# A nanobody against a helical patch of a cytidylyltransferase

The surface this nanobody covers is a largely helical patch on 2-C-methyl-D-erythritol 4-phosphate cytidylyltransferase from Proteiniclasticum, where aromatic and aliphatic side chains lie among charged ones. All structures and outcomes here are computed predictions rather than measurements, so real binding may differ.

Target sequence: MVIGLIVSGGKGLRMGTEVPKQFLPVHGVPILVRTLMAFDEVDSLEALVLVLGRDFIEYFNGLGYTPAKPLYIVEAGEERFSSVRNGLEKAYELDPESAVLIHDGVRPLVSKKIIEDGIAYTRKYGAAACSVALKDTVKSVGKDGFSTGTLERNNYRLIQTPQCFFTKEILSGHKRIQEIDNQVTDDTAVYEAFYGSVYLYEGSYENLKVTTPEDLLLAEAILANREIESCK

Starting nanobody: QVQLQESGGGLVQPGGSLRLSCTASESISSFVAMGWYRQISGKERELVARIYMILGLLDYSDSVKGRFTITRDNTKNTVYLQMNSLKRGDTAVYYCNAYKYENRKEENIWGQGTQVTVSS

Folding the sequences together gives this model.
């Protein structure tokens, strides 16, 4: 099976609202629902796993969204790492030989192509994640606030989701790395620790993580422009 | 074909020190992990120490923690095992290992082994 794993375990307090950010609307549709719809459109995905905070499961069910694919809701853990592991355990239960695309629930503007490319590169290389080039010069900085050097930005990429693996390998990596008490930043680092390099494929600057009110405005503008382009 | 060349074994008194070296015929940054295993006479080969290349994670058997240190030098394609406070029970053939993981298939590359003997 190929499974979309949507992670949405956070409280969403960054936006300063009582409603978690993943449920704020963009063009009338909650962010999380738009993310699920983007994955539901991809024919090569066979199931969706949603990791959601326990307190929001009833709220989500009340939205009336029913995807065409089977949807499995799993309770979040205390942190993103444990939330991802919970979702991976469900994916493994469904099919130990599955491939899984781990995706932030607040990245609603991911394209069908980025999802399809993630699947294809996982089959080819064993692990893949979408990424974009750095636009700005990046400086290292000392404690006194003065620059100490300039990165060669052509050697770096900004990592996005989906981050794509075979379920058995990434779940094993999650279990193993927690025993070492390491501070990993994403799922590619978990894979790299035990299995090797991840293929970094082309993402999009439009595939933003919606975390601030400014991100909402940008997401609305991007979506509006896509609607104009689809009429051409 | 990847080749591993080990050196540094020998005879040492209890409480002494030895340093093992393992040089690969290709860049060690291309491996997922490198490390040392040992075979004590009459027993199965067991892990001693391992370094995972990308994050630098270290994995030691309980019997050697605090006494052995694994390090690497990427410019020399070499992994080292510093063995301090050696005990008679550390007497074994020590094997260098390089671990690859490609196309969902494990590959383990072994050195020929080097004898370490701890004897008074």

Numbering runs sequentially along each chain and follows no antibody scheme. The starting design is the running best until a variant improves on it.

## CDR3 at target Glu169 and CDR2 at target Ile180

Trial 1 makes R104W in CDR3, where the arginine rests against target Phe166 and forms a salt bridge with target Glu169. The variant is a far poorer predicted binder and is dropped. It cannot be placed reliably on the target, so there are no new contacts to read, but losing the charge pair is a likely cause.

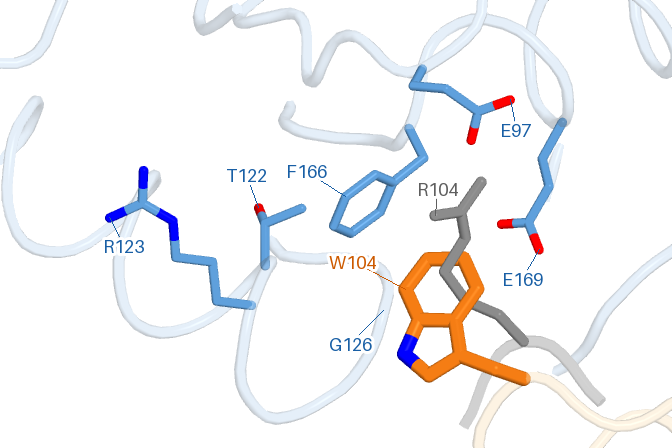
R104W near target Phe166 and Glu169, with the old side chain in gray, the new one in orange and target residues in blue. Throughout, dashed lines are the polar contacts of just the one model drawn; the text follows the consensus of the predictions, so the two can differ.

Trial 2 tests L57G in CDR2, at a leucine that lies against target Ile180 and Asn182. This is expected to reduce affinity sharply, and Leu57 stays. No dependable binding mode emerges. Glycine removes the hydrophobic side chain and loosens the backbone, and either could be responsible.

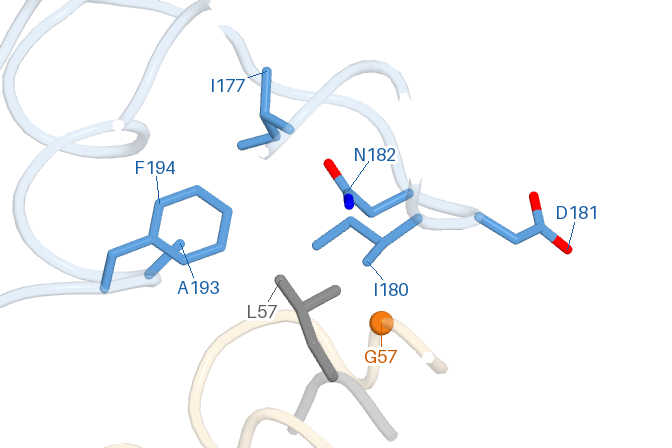
L57G beside target Ile177, Ile180 and Asn182.

In trial 3, R104L puts leucine in place of the arginine that contacts target Phe166 and Glu169. It is predicted to bind much worse than the running best, and its placement is uncertain. With both an aromatic and an aliphatic replacement rejected, hydrophobic contact seems unable to stand in for the salt bridge.

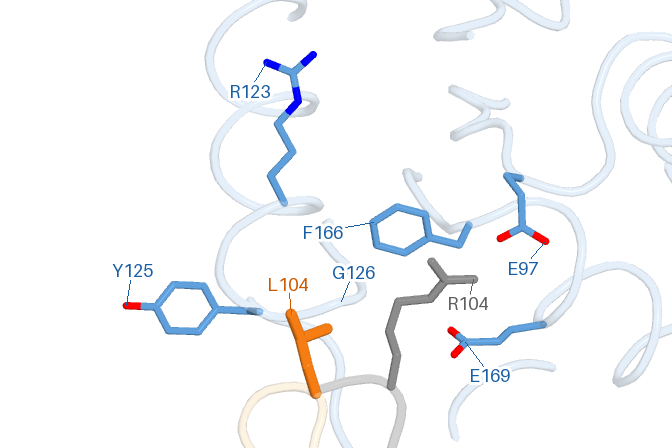
R104L laid onto the earlier design's pose, near target Tyr125, Phe166 and Glu169.

## CDR2 and CDR1 along the target helix around Ala193

Trial 4 introduces L55Y at a CDR2 leucine that touches target Ala193. The result is a better predicted binder and becomes the running best. Tyr55 keeps that contact, reaches target Ala189 and hydrogen bonds to target Glu192, while binder Ile54 loses touch with target Gly196. The small alanines probably leave room for a broad ring to cover more of the helix.

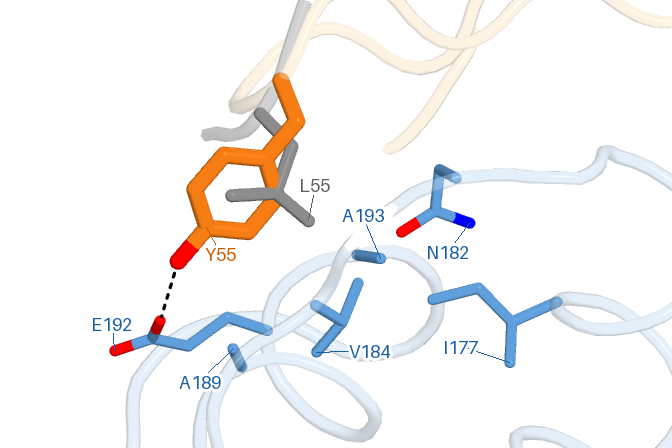
L55Y with target Ala189, Glu192 and Ala193.

Trial 5, L57W, enlarges the side chain that meets target Ile180 and Asn182. The substitution is predicted to destabilize the complex and is not kept. Trp57 retains both partners, adds target Ile177 and Ala193, and hydrogen bonds to Asn182, so the contacts do not explain the loss. Fitting such a bulky ring may carry a cost of its own.

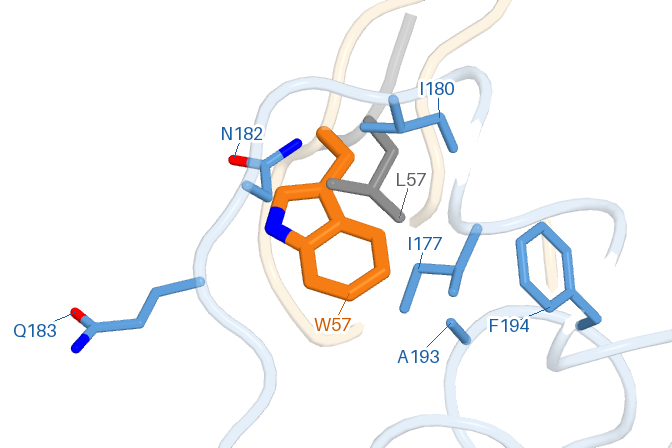
L57W among target Ile177, Ile180, Asn182 and Ala193.

Trial 6 combines V32Y/R104W. Val32 in CDR1 sits against target Phe194 and Tyr195, while binder Arg104 meets target Phe166 and Glu169. The pair is predicted to bind far worse, leaving the running best unchanged. No trustworthy model of the complex results. Because R104W was already very damaging alone, this says little about tyrosine at position 32.

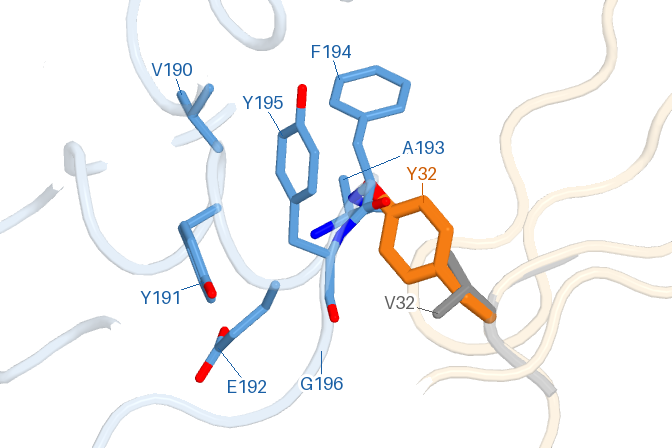
V32Y overlaid on the earlier design's pose, beside target Phe194 and Tyr195.

In trial 7, V32E alone changes the valine that touches target Phe194 and Tyr195. A large drop in affinity is expected, so Val32 remains. The variant finds no convincing position on the target. A plausible reason is that a carboxylate pressed against aromatic rings must shed water without gaining a charged partner.

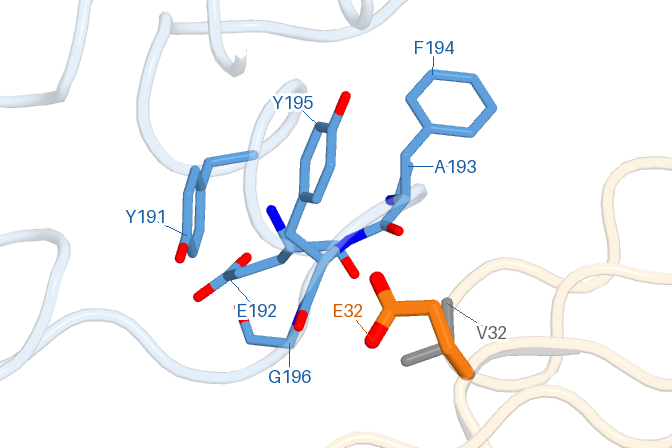
V32E laid onto the earlier design's pose, near target Glu192, Phe194 and Tyr195.

Trial 8 makes Y55R, replacing the ring that covers target Ala189 and Ala193 and hydrogen bonds to Glu192. This gives a poorer predicted binder, and tyrosine is retained. Arg55 forms a salt bridge with target Asp181, hydrogen bonds to the Ala189 backbone and lies along Ala189, Glu192 and Ala193. Binder Ile54 and Leu57 also gain contacts with target Gly196 and Asp181, respectively. These gains do not account for the outcome, though a flexible, charged chain may cost more to immobilize than a ring.

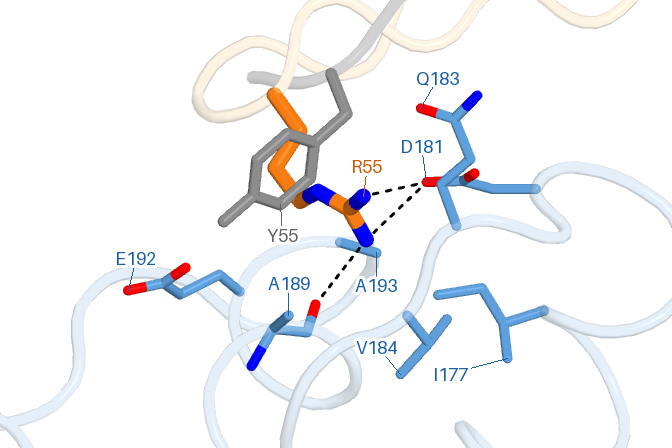
Y55R with target Asp181, Ala189, Glu192 and Ala193.

## Around target Phe194 and Tyr195

Trial 9 changes CDR3 with Y101R/N103G. Binder Tyr101 touches target Glu169 and Tyr195 and hydrogen bonds to the glutamate, whereas Asn103 has no consistent partner. Together the substitutions are expected to enhance affinity, and both enter the running best.

Arg101 forms a salt bridge with Glu169 and stays against Tyr195, while Gly103 just grazes target Tyr125 and Gly126. Binder Ile54 regains target Gly196, binder Tyr55 settles against target Glu192, and binder Val32 loses target Phe194. The charge pair may help, as may glycine's backbone freedom, but their effects cannot be separated.

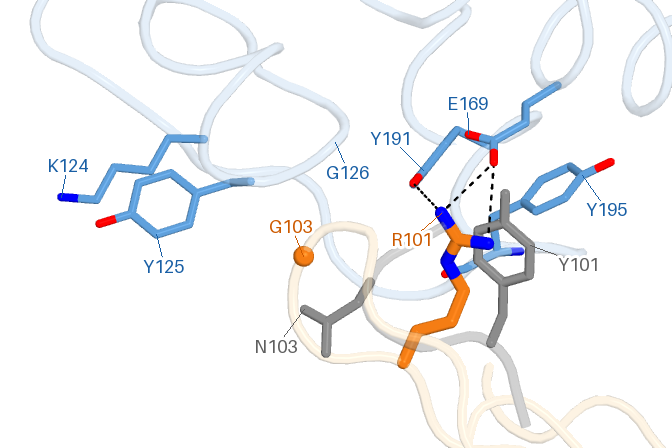
Y101R/N103G near target Tyr125, Gly126, Glu169 and Tyr195.

Trial 10 tests Y52H/Y99E. Tyr52 in CDR2 leans on target Phe194 and hydrogen bonds to target Arg176, and Tyr99 in CDR3 only brushes Phe194. The variant is predicted to bind worse, and neither change is kept. His52 holds the Phe194 contact without the hydrogen bond, Glu99 makes no lasting contact, and binder Asp59 gains a salt bridge with Arg176. Reduced aromatic cover around Phe194 could be the problem, with either substitution contributing.

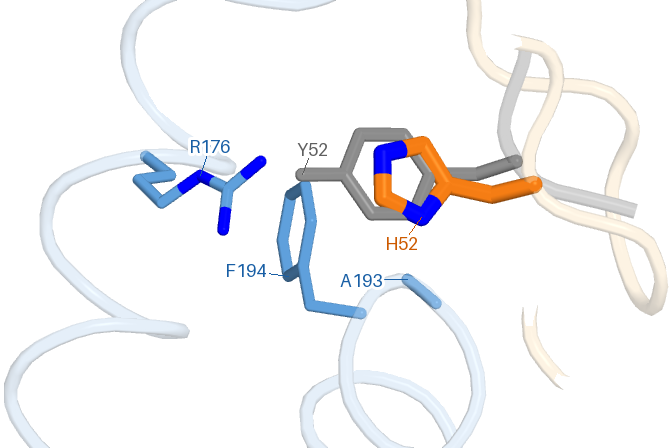
Y52H beside target Arg176, Ala193 and Phe194.

In trial 11, R101N replaces the arginine that pairs with target Glu169 and touches target Tyr195. It is predicted to stabilize the complex and is carried forward. Asn101 gives up the salt bridge but still rests on Tyr195, hydrogen bonds to that residue's backbone and makes a backbone-to-backbone hydrogen bond with target Ser197. A short polar side chain may let the two main chains approach closely.

Other contacts shift too. Binder Val32 recovers target Phe194, and binder Ile54 leaves target Gly196. Binder Tyr55 trades its contact with target Ala189 and its hydrogen bond to Glu192 for packing against target Ile177 and Ile180, so part of the benefit may arise outside CDR3.

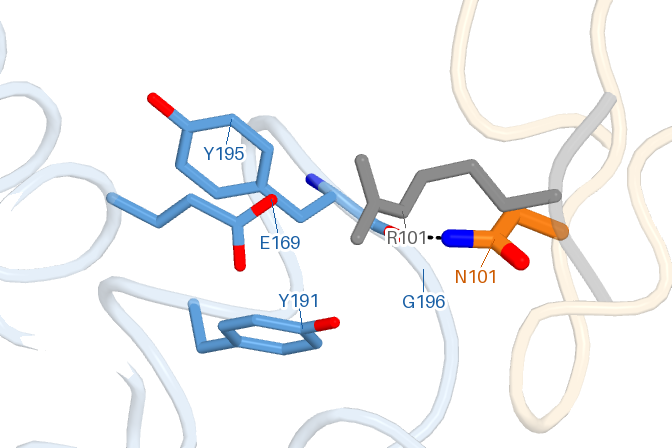
R101N with target Glu169, Tyr195 and Gly196.

## CDR2 beside target Ile177 and Val184

Trial 12 applies Y55H to a tyrosine now nestled among target Ile177, Ile180, Val184 and Ala193. The histidine variant is a poorer predicted binder and is set aside. His55 keeps the isoleucines and Ala193 but misses Val184, while binder Ile54 picks up Ala193. Tyrosine has outperformed leucine, arginine and histidine here, which suggests that a large, uncharged ring suits this mostly nonpolar patch.

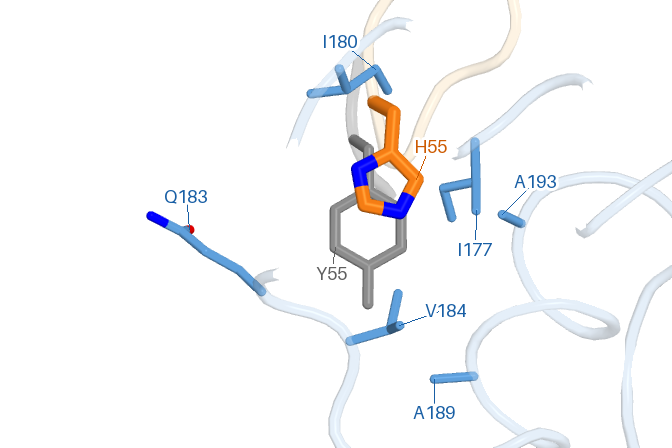
Y55H among target Ile177, Ile180, Val184 and Ala193.

## CDR3 along target Tyr195 to Ser197

Trial 13 makes N101V at the asparagine that touches target Tyr195 and hydrogen bonds to the backbones of Tyr195 and Ser197. It is expected to reduce affinity greatly, so Asn101 stays. Val101 still touches Tyr195, but the hydrogen bonds disappear. Binder Arg104 loses its salt bridge with target Glu169 and meets target Lys124, and binder Tyr52 gains packing against target Arg176. Since valine is close to asparagine in size, its lack of polar groups or its branching probably unsettles the loop.

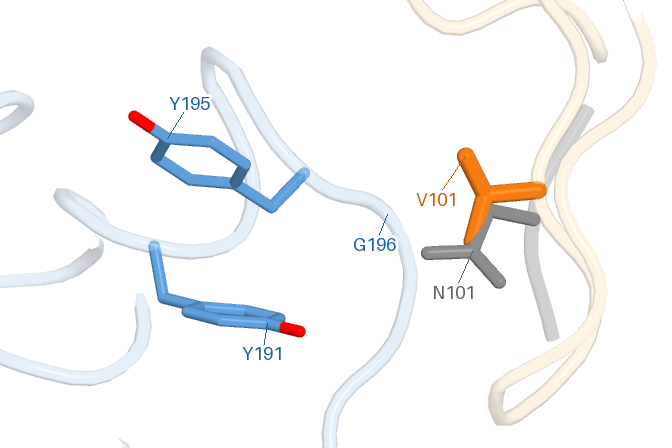
N101V near target Tyr191, Tyr195 and Gly196.

Trial 14, E102T, alters a glutamate that only skims target Ser197. Predicted binding is essentially unchanged, and the running best keeps Glu102. Threonine makes the same marginal contact, which suggests that neither side chain contributes much.

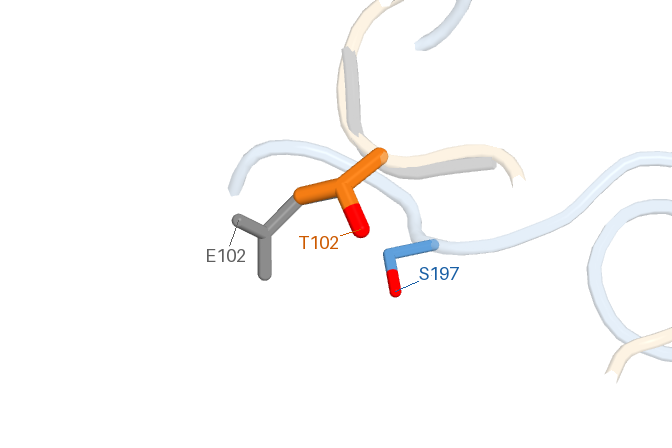
E102T next to target Ser197.

## CDR1 and CDR2 over target Phe194

Trial 15 pairs V32L/Y52V. Both original residues touch target Phe194, and Val32 also touches target Tyr195. The combination is predicted to destabilize the complex severely and is discarded. Its binding geometry is too uncertain to interpret. Leucine might crowd the site or valine might leave a gap, but neither is tested alone.

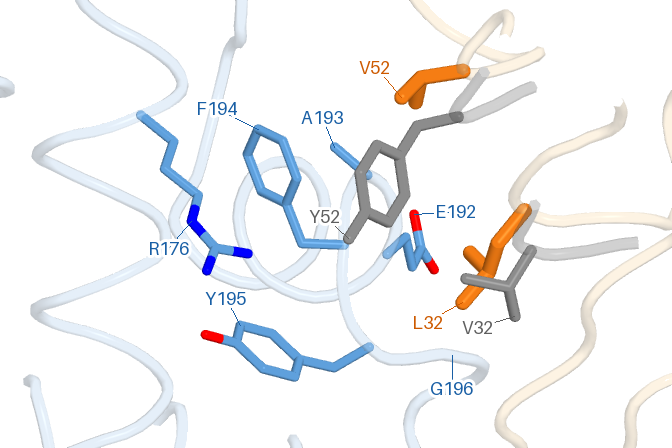
V32L/Y52V overlaid on the earlier design's pose, with target Arg176, Phe194 and Tyr195.

In trial 16, Y52Q replaces the ring lying against target Phe194 with an amide. The variant is predicted to bind far worse, and Tyr52 stays. Gln52 touches target Ala193 instead, and binder Asp59 loses the salt bridge it makes with target Arg176 in the running best. Binder Tyr55 moves from target Ile177 and Ile180 back to Ala189 and a hydrogen bond with Glu192, while binder Arg104 regains target Phe166. The tyrosine at position 52 therefore seems to help position the rest of CDR2.

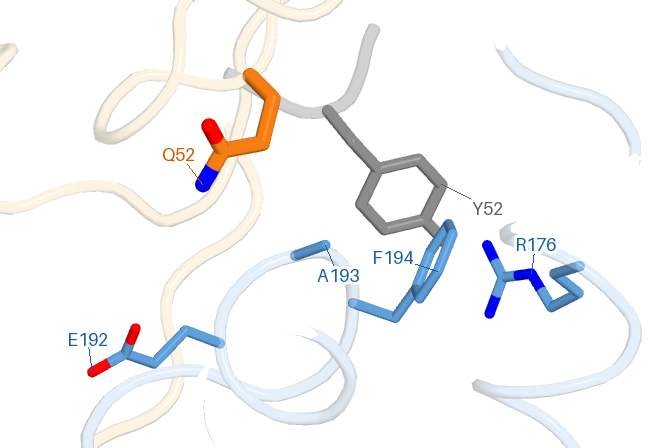
Y52Q with target Arg176, Ala193 and Phe194.

## The interface as a whole

The best design overall comes from trial 11 and carries L55Y/Y101N/N103G relative to the start. It is a far better predicted binder than the starting nanobody, although confidence in its modelled interface is only moderate.

Final nanobody: QVQLQESGGGLVQPGGSLRLSCTASESISSFVAMGWYRQISGKERELVARIYMIYGLLDYSDSVKGRFTITRDNTKNTVYLQMNSLKRGDTAVYYCNAYKNEGRKEENIWGQGTQVTVSS

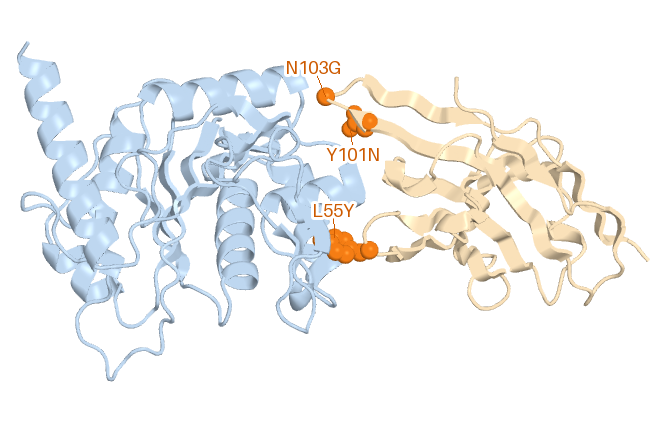
The whole final complex, with the target in pale blue, the binder in pale orange and the side chains that differ from the start as orange spheres.

The predictions favor a binder with a hydrophobic center of well-matched sizes. That means a compact Val32 against target Phe194 and Tyr195, an aromatic Tyr52 on Phe194, a broad Tyr55 across target Ile177, Ile180, Val184 and Ala193, and a medium-sized Leu57 against Ile180 and Phe194.

Around that center they favor specific polar partners: binder Arg104 for target Glu169, and a short, hydrogen-bonding Asn101 for the target backbone at Tyr195 and Ser197. Binder Asp59 pairs with target Arg176 and Gly103 is compatible with the interface, though neither is tested alone. Position 102 tolerates glutamate or threonine.

The predictions argue against hydrophobic replacements at binder position 104, valine at 101, a negative charge at 32, glycine or tryptophan at 57, and giving up tyrosine at 52 or 55. On this surface they favor a side chain that fits its patch over one that merely adds contacts or a salt bridge.